Q: The target is a DUF1476 domain-containing protein from Pseudomonadota: MGRLFEDRERAEELLFARSEEARFLAHCNALRKLAAYAGERRGLDMQATETYAETLISLSVEGHRDAELLEQVRADIAARNDTIDASEMTAVFGRCLASAAEEMRATR

The starting design is a 93-residue minibinder: EFEEVIEEFEKLMDKAKLHFNSKPFRRVRRIFRRIFRRRRSSPPPPPSPSEATNLLIAAKALLRKASKDGDDIDEEEAERIIEEIKEALEEAQ

Computed backbone of the complex, before any changes:
Amino acid sequence: MGRLFEDRERAEELLFARSEEARFLAHCNALRKLAAYAGERRGLDMQATETYAETLISLSVEGHRDAELLEQVRADIAARNDTIDASEMTAVFGRCLASAAEEMRATR
Amino acid sequence: EFEEVIEEFEKLMDKAKLHFNSKPFRRVRRIFRRIFRRRRSSPPPPPSPSEATNLLIAAKALLRKASKDGDDIDEEEAERIIEEIKEALEEAQ
């Protein structure tokens, strides 16, 4: 009796953790794609682009919301005398999310 | 081994403690436990190279925040654990 409930509870934890794992990793990949997009527009080299991606992921892990990250990216692009409006920034990130989700399914 | 690295990571987070029940830290810690812990059932597949990179970045972010917010963790200890996590992730490749 207790072993049966314990096994079911453990199975549910595994399914939840895999779902959370996949969402987390796909979100990180989406942020890496966003950083690559911004890096290209800002003229960053490969190392600087990777550092930027790491910064966005770190901010996300620390609790910053996607909208805050997008505004930071917009400001950073604008600092290089290049502009992107908020709706286009959102559309770019939507494509990053979609691309990352597709890559996660194909890799797994 | 992964279990030892995860235990050190959890000990470091508990030492920095934080006394906190911060949802972001608990969520990421739970994900790490699921990815790297062995179970009675089949172990999960190892992370891909891009997944390992993202996990390392997440671990760095958490350890750096714990180092800044906690009194019990210095930067050198955090750096050592980050390096151990990096090595464990590379070994899993």
């Amino acid at each position: 009796m207790g072993r049966l409930f314990e096994d079911r509870e453990r199975a549910e934890e595994l399914l939840f953790a895999r779902s959370e794992e996949a969402r987390f990793l796909a979100h990180c990949n989406a942020l890496r794609k966003l950083a690559a997009y911004a890096g290209e527009r800002r003229g960053l080299d490969m190392q600087a682009t990777e550092t930027y991606a790491e910064t966005l992921i770190s901010l996300s892990v620390e609790g910053h919301r996607d909208a805050e990250l997008l505004e930071q990216v917009r400001a950073d692009i604008a600092a290089r005398n290049d502009t992107i409006d908020a709706s286009e920034m959102t559309a770019v990130f939507g494509r990053c999310l979609a691309s990352a989700a597709e890559e996660m399914r194909a890799t797994r | 081994e992964f279990e030892e690295v995860i235990e050190e990571f959890e000990k470091l987070m508990d030492k920095a403690k934080l006394h906190f029940n911060s949802k972001p830290f608990r969520r990421v810690r739970r994900i790490f436990r699921r990815i790297f812990r062995r179970r009675r059932s089949s172990p999960p597949p190892p992370p891909s190279p891009s997944e390992a990179t993202n996990l390392l970045i997440a671990a760095k972010a958490l350890l750096r925040k714990a180092s800044k917010d906690g009194d019990d963790i210095d930067e050198e200890e955090a750096e050592r654990i980050i390096e151990e996590i990096k090595e464990a992730l590379e070994e899993a490749q």

How does it sit on the target?

A: The structures are computed, so every binding effect here is a prediction, not a measurement. On binder helix 2, Arg27 forms a salt bridge with target Glu20, Ile31 rests against target Glu21 and Phe24, and Ile35 also meets that Glu21. Binder helix 3 runs from Glu51, beside target Leu25 and Met104, to Leu62, against target Val61.

Q: Would changing the binder's isoleucine 35 to threonine and leucine 62 to lysine strengthen its grip?

A: No, the predicted grip weakens. The original side chains touch target Glu21 and Val61, respectively. Threonine offers less nonpolar surface, and lysine brings charge beside a valine. Either could hurt, but this design has no reliable placement to inspect.

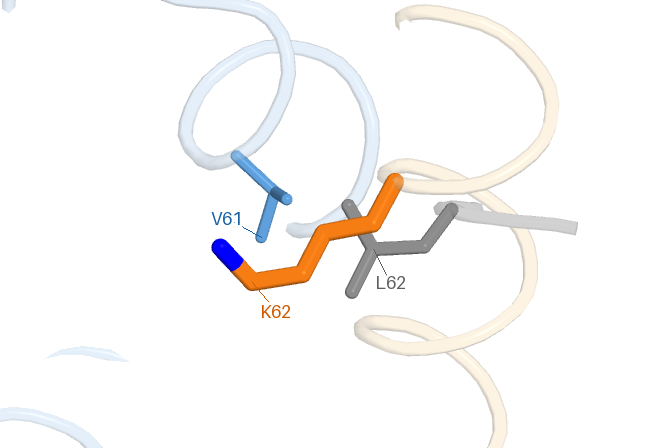
Binder leucine 62 to lysine beside target Val61, with the old side chain gray, the new one orange and the target's residues blue. Only one of the repeated predictions is pictured each time, with dashes for its possible hydrogen bonds; some don't hold up in repeat predictions, and the text doesn't count them.

Q: Would I regret ordering arginine 27 to asparagine, valine 28 to tyrosine and glutamate 51 to tryptophan?

A: Probably; predicted binding gets worse. Binder Arg27 and Glu51 give up the charges that pair with target Glu20 and Arg108, while binder Val28, which only grazes target Val61, becomes much bulkier. The new arrangement is uncertain, and no single replacement can be blamed.

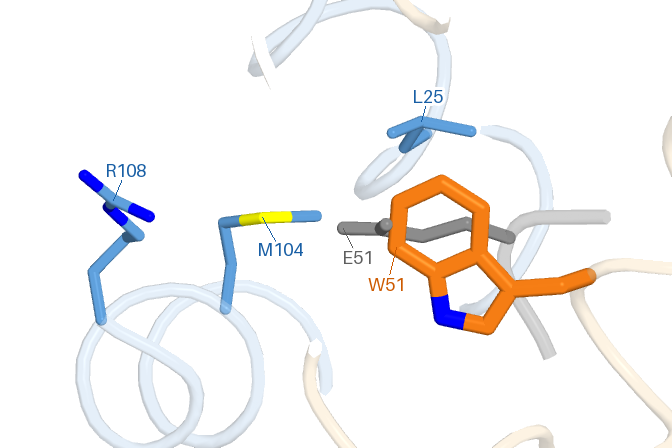
Binder glutamate 51 to tryptophan, with target Leu25, Met104 and Arg108.

Q: Is it favourable to change arginine 40 to phenylalanine, asparagine 54 to tyrosine and alanine 58 to valine?

A: No, it is predicted to be unfavourable. Binder Arg40 lies in a loop without a steady partner, but Asn54 and Ala58 sit against target Cys28 and Phe24. Larger side chains may crowd that patch, though no dependable structure confirms it.

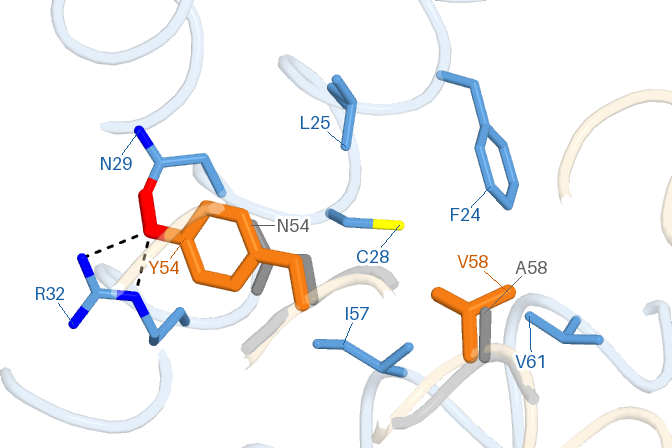
Binder asparagine 54 to tyrosine and alanine 58 to valine, near target Phe24, Cys28 and Asn29.

Q: Would alanine 61 to leucine alone tighten the hold?

A: No, the modelled hold loosens. Binder Ala61, on helix 3, lies against target Ser58. With leucine the binder finds no convincing position, suggesting that this side chain reaches too far for the space.

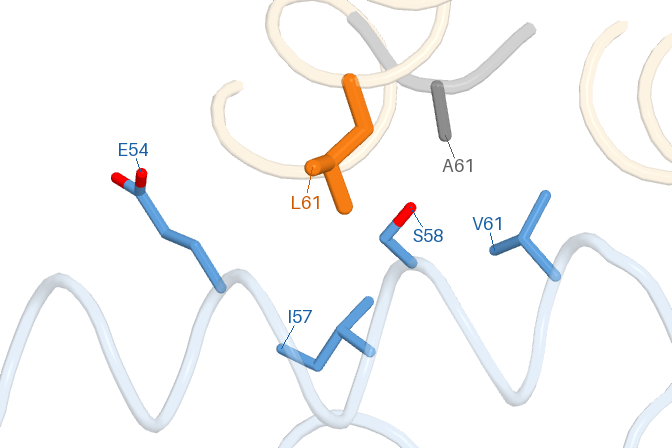
Binder alanine 61 to leucine, with target Glu54, Ile57, Ser58 and Val61.

Q: Is glutamate 51 to methionine with lysine 60 to leucine an order I'd regret?

A: Probably; binding is expected to fall. Binder Glu51 and Lys60 form salt bridges with target Arg108 and Glu54. Neither nonpolar replacement can do that, and the docking is too uncertain to show any compensating packing.

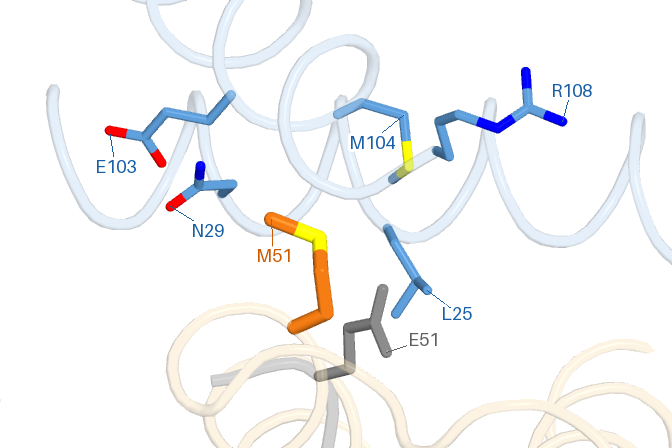
Binder glutamate 51 to methionine, near target Leu25, Met104 and Arg108.

Q: Could you say whether glutamate 51 to tryptophan is favourable by itself?

A: It is unfavourable in the prediction. Binder Glu51 lies against target Leu25 and Met104 while pairing with Arg108. Tryptophan's contacts are unresolved, but its large ring may fit poorly there despite the nonpolar neighbours.

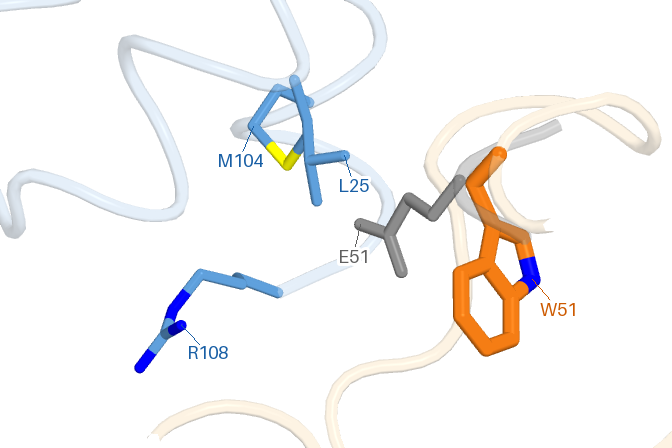
Binder glutamate 51 to tryptophan, beside target Leu25, Met104 and Arg108.

Q: Would serine 48 to methionine plus alanine 61 to glutamate strengthen binding?

A: No, predicted binding weakens, and the starting design remains the running best. Binder Ser48, in a loop, just brushes target Thr107, while Ala61 meets target Ser58. No clear complex emerges; one possibility is that the new glutamate is repelled by nearby target Glu54.

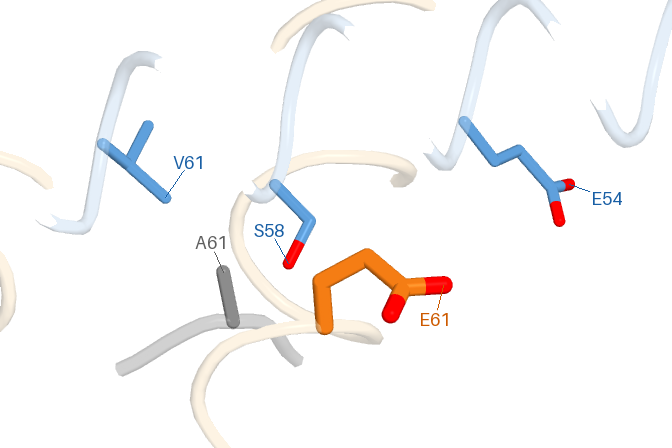
Binder alanine 61 to glutamate, with target Glu54, Ser58 and Val61.

Q: Would I regret ordering asparagine 54 to serine and isoleucine 57 to valine?

A: No, predicted binding improves, and this becomes the running best. Where binder Asn54 touched target Cys28, Ser54 meets target Asn29 and hydrogen-bonds to Arg32. Binder Val57 keeps isoleucine's contacts with target Glu54 and Ile57 and adds Arg32.

Elsewhere, binder Arg30 gains a salt bridge with target Glu21, Ser48 settles against target Thr107, and Ser50 hydrogen-bonds to target Glu103. Smaller side chains may let helix 3 seat better, although their contributions cannot be separated.

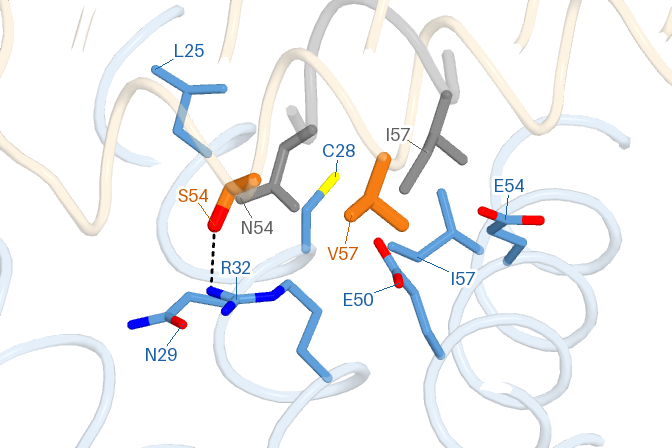
Binder asparagine 54 to serine and isoleucine 57 to valine, near target Cys28, Asn29, Arg32, Glu54 and Ile57.

Q: On that design, is valine 57 to aspartate with lysine 65 to glutamate favourable?

A: No, it is computed to be strongly unfavourable. Binder Val57 touches target Arg32, Glu54 and Ile57, and binder Lys65 pairs with target Glu62. Both replacements put negative charge near a target glutamate, so repulsion plausibly explains why no credible fit appears.

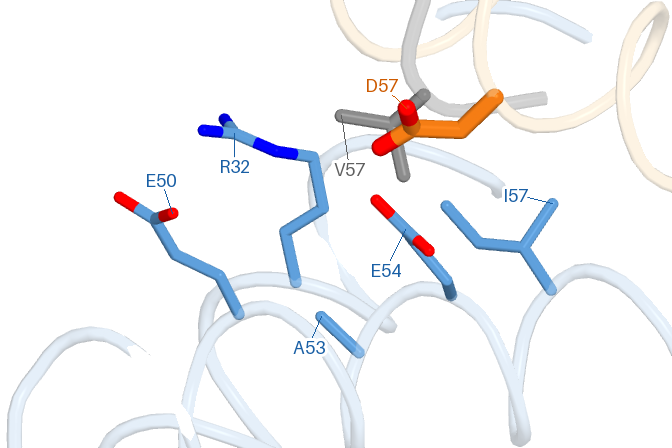
Binder valine 57 to aspartate, near target Arg32, Glu54 and Ile57.

Q: Would arginine 64 to glutamine improve the grip?

A: No, the predicted grip is far weaker. Binder Arg64, on helix 3, forms a salt bridge with target Glu54. Neutral glutamine leaves the binder without a well-defined position, which suggests that arginine's charge or reach matters considerably here.

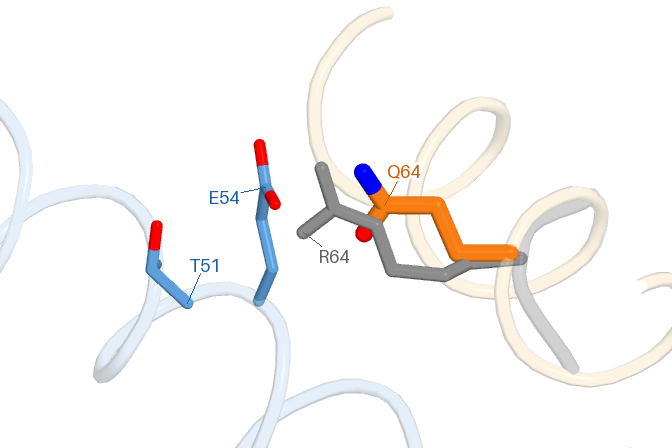
Binder arginine 64 to glutamine, with target Thr51 and Glu54.

Q: Is arginine 27 to isoleucine something I'd regret ordering?

A: No, it improves modelled binding and joins the running best. Binder Arg27 pairs with target Glu20 and touches Phe24; isoleucine instead nestles against target Glu20, Glu21 and Phe24. It probably suits the aromatic ring and the glutamates' carbon stems. Target Glu20 also gains a salt bridge from binder Lys23, perhaps offsetting the lost one. Binder Ser50 adds a hydrogen bond to target Asn29, while binder Ile31 loses touch with target Phe24.

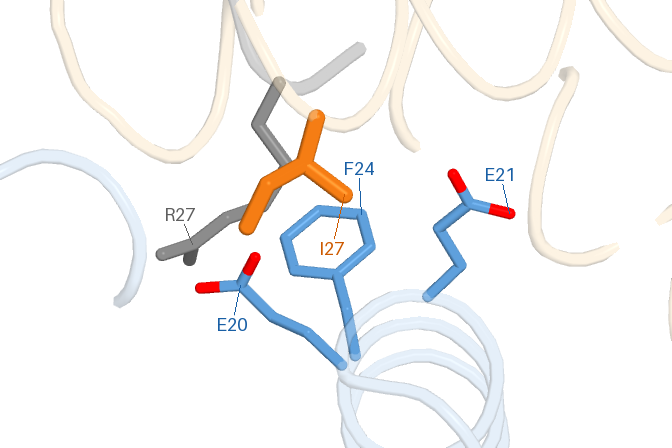
Binder arginine 27 to isoleucine, with target Glu20, Glu21 and Phe24.

Q: Are glutamate 51 to aspartate, alanine 58 to arginine and alanine 61 to leucine favourable together?

A: No, the prediction is very unfavourable, with no trustworthy placement. Binder Glu51 touches target Leu25 and Met104, and the alanines face target Phe24 and Ser58. Crowding at the alanine sites seems likely. Leucine already hurts the starting design by itself, but all three replacements could contribute.

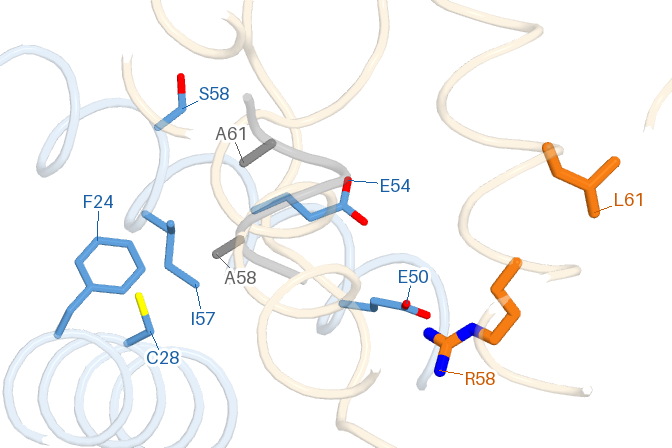
Binder alanine 61 to leucine and alanine 58 to arginine, overlaid on the earlier pose near target Phe24 and Ser58.

Q: Would alanine 61 to arginine and arginine 64 to tyrosine strengthen the hold?

A: No, the expected hold weakens greatly. Tyrosine cannot keep binder Arg64's salt bridge to target Glu54, and arginine may be too long where binder Ala61 meets target Ser58. The new contacts are unknown, but moving the charge one helical turn apparently does not compensate.

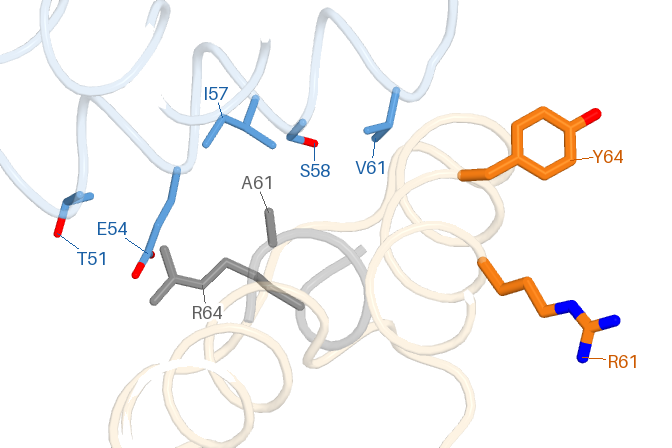
Binder arginine 64 to tyrosine and alanine 61 to arginine, overlaid on the earlier pose near target Glu54 and Ser58.

Q: Would I regret choosing glutamate 51 to asparagine?

A: No, predicted binding improves, giving a new running best. Binder Asn51 keeps glutamate's packing against target Leu25 and Met104 and adds a hydrogen bond to Asn29. Binder Ser50 and Ser54 gain hydrogen bonds to target Arg32 and Asn29, respectively. A compact amide seems to suit this polar network.

Some contacts go: binder Pro24 leaves target Val61, Ser50 loses its bond to target Glu103, and Lys60 stops packing against target Glu54.

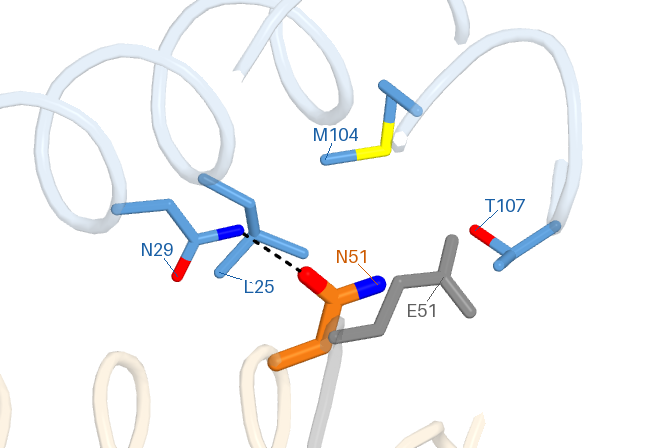
Binder glutamate 51 to asparagine, with target Leu25, Asn29, Met104 and Thr107.

Q: Is valine 28 to glutamate a favourable replacement?

A: No, it is predicted to be highly unfavourable. Binder Val28, on helix 2, now rests against target Phe24. Glutamate yields no settled complex, probably because burying a charge against that ring means shedding water without gaining a partner.

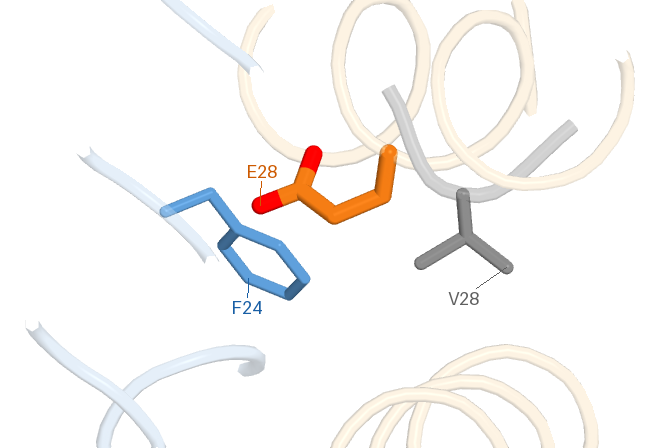
Binder valine 28 to glutamate, beside target Phe24.

Q: Would arginine 30 to glutamine, valine 57 to methionine and alanine 61 to valine strengthen the grip?

A: Yes, the computed grip strengthens, and all three enter the running best. Binder position 30 trades a salt bridge with target Glu20 for a hydrogen bond to Glu21. Binder Met57 keeps valine's contacts with target Glu54 and Ile57 and also reaches Arg32 and Ala53. Binder Val61 touches target Glu54 as well as Ser58.

Binder Pro24 and Lys60 regain their packing, and Arg64 again bridges to target Glu54. Fuller packing may explain the gain, but no replacement earns the credit alone.

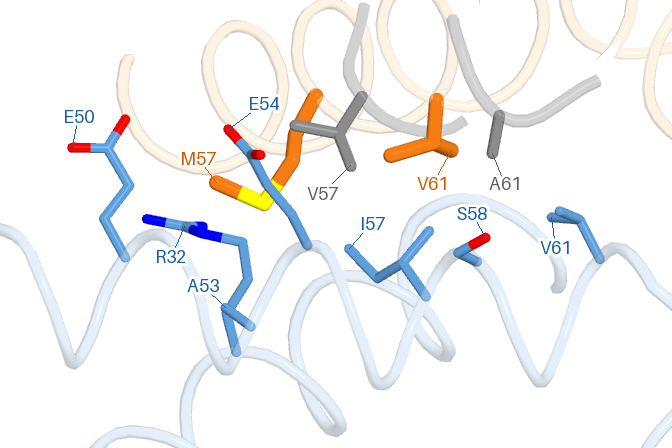
Binder valine 57 to methionine and alanine 61 to valine, near target Arg32, Ala53, Glu54, Ile57 and Ser58.

Q: Would I regret ordering arginine 26 to lysine, leucine 55 to asparagine and alanine 58 to glutamine?

A: Probably; predicted binding gets much worse. Binder Arg26 pairs with target Glu20, Leu55 skims target Leu25, and Ala58 sits against target Phe24. Lysine keeps the charge, so a larger, polar glutamine against the ring is a likelier culprit, though no reliable structure settles it.

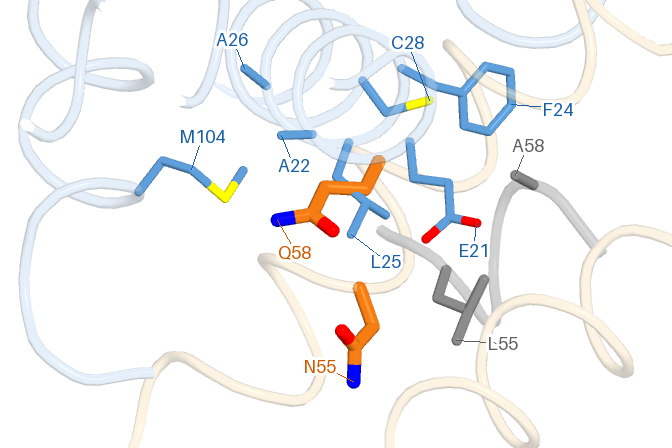
Binder alanine 58 to glutamine and leucine 55 to asparagine, overlaid on the earlier pose near target Phe24 and Leu25.

Q: Which design is best overall?

A: The one carrying Ile27, Gln30, Asn51, Ser54, Met57 and Val61. Its interface is confidently modelled, and it is predicted to bind far better than the start.

Its sequence is: EFEEVIEEFEKLMDKAKLHFNSKPFRIVRQIFRRIFRRRRSSPPPPPSPSNATSLLMAAKVLLRKASKDGDDIDEEEAERIIEEIKEALEEAQ

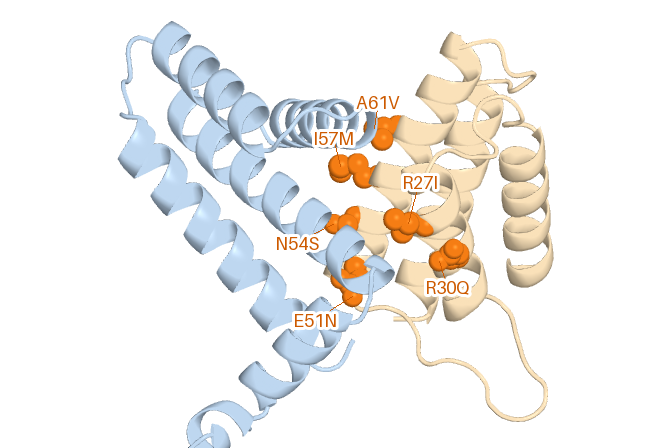
The final complex, with the target pale blue, the binder pale orange and side chains that differ from the start as orange spheres.

Q: What does this target want from a binder?

A: The predictions favour nonpolar cover for target Phe24, supplied by binder Ile27, Val28 and a small Ala58. Along helix 3, they favour compact polar residues at binder positions 50, 51 and 54, hydrogen-bonding to target Asn29 and Arg32, followed by nonpolar Met57, Val61 and Leu62 on the binder. Positive charges meet the target's glutamates: binder Lys23 and Arg26 at target Glu20, Arg34 at target Glu21, and Lys60 and Arg64 at target Glu54.

Single replacements argue against glutamate at binder position 28, tryptophan at 51, leucine at 61 and glutamine at 64. Combined replacements suggest, less certainly, avoiding bulk at 54 and 58, long charged side chains at 61, and negative charge at 57 and 65.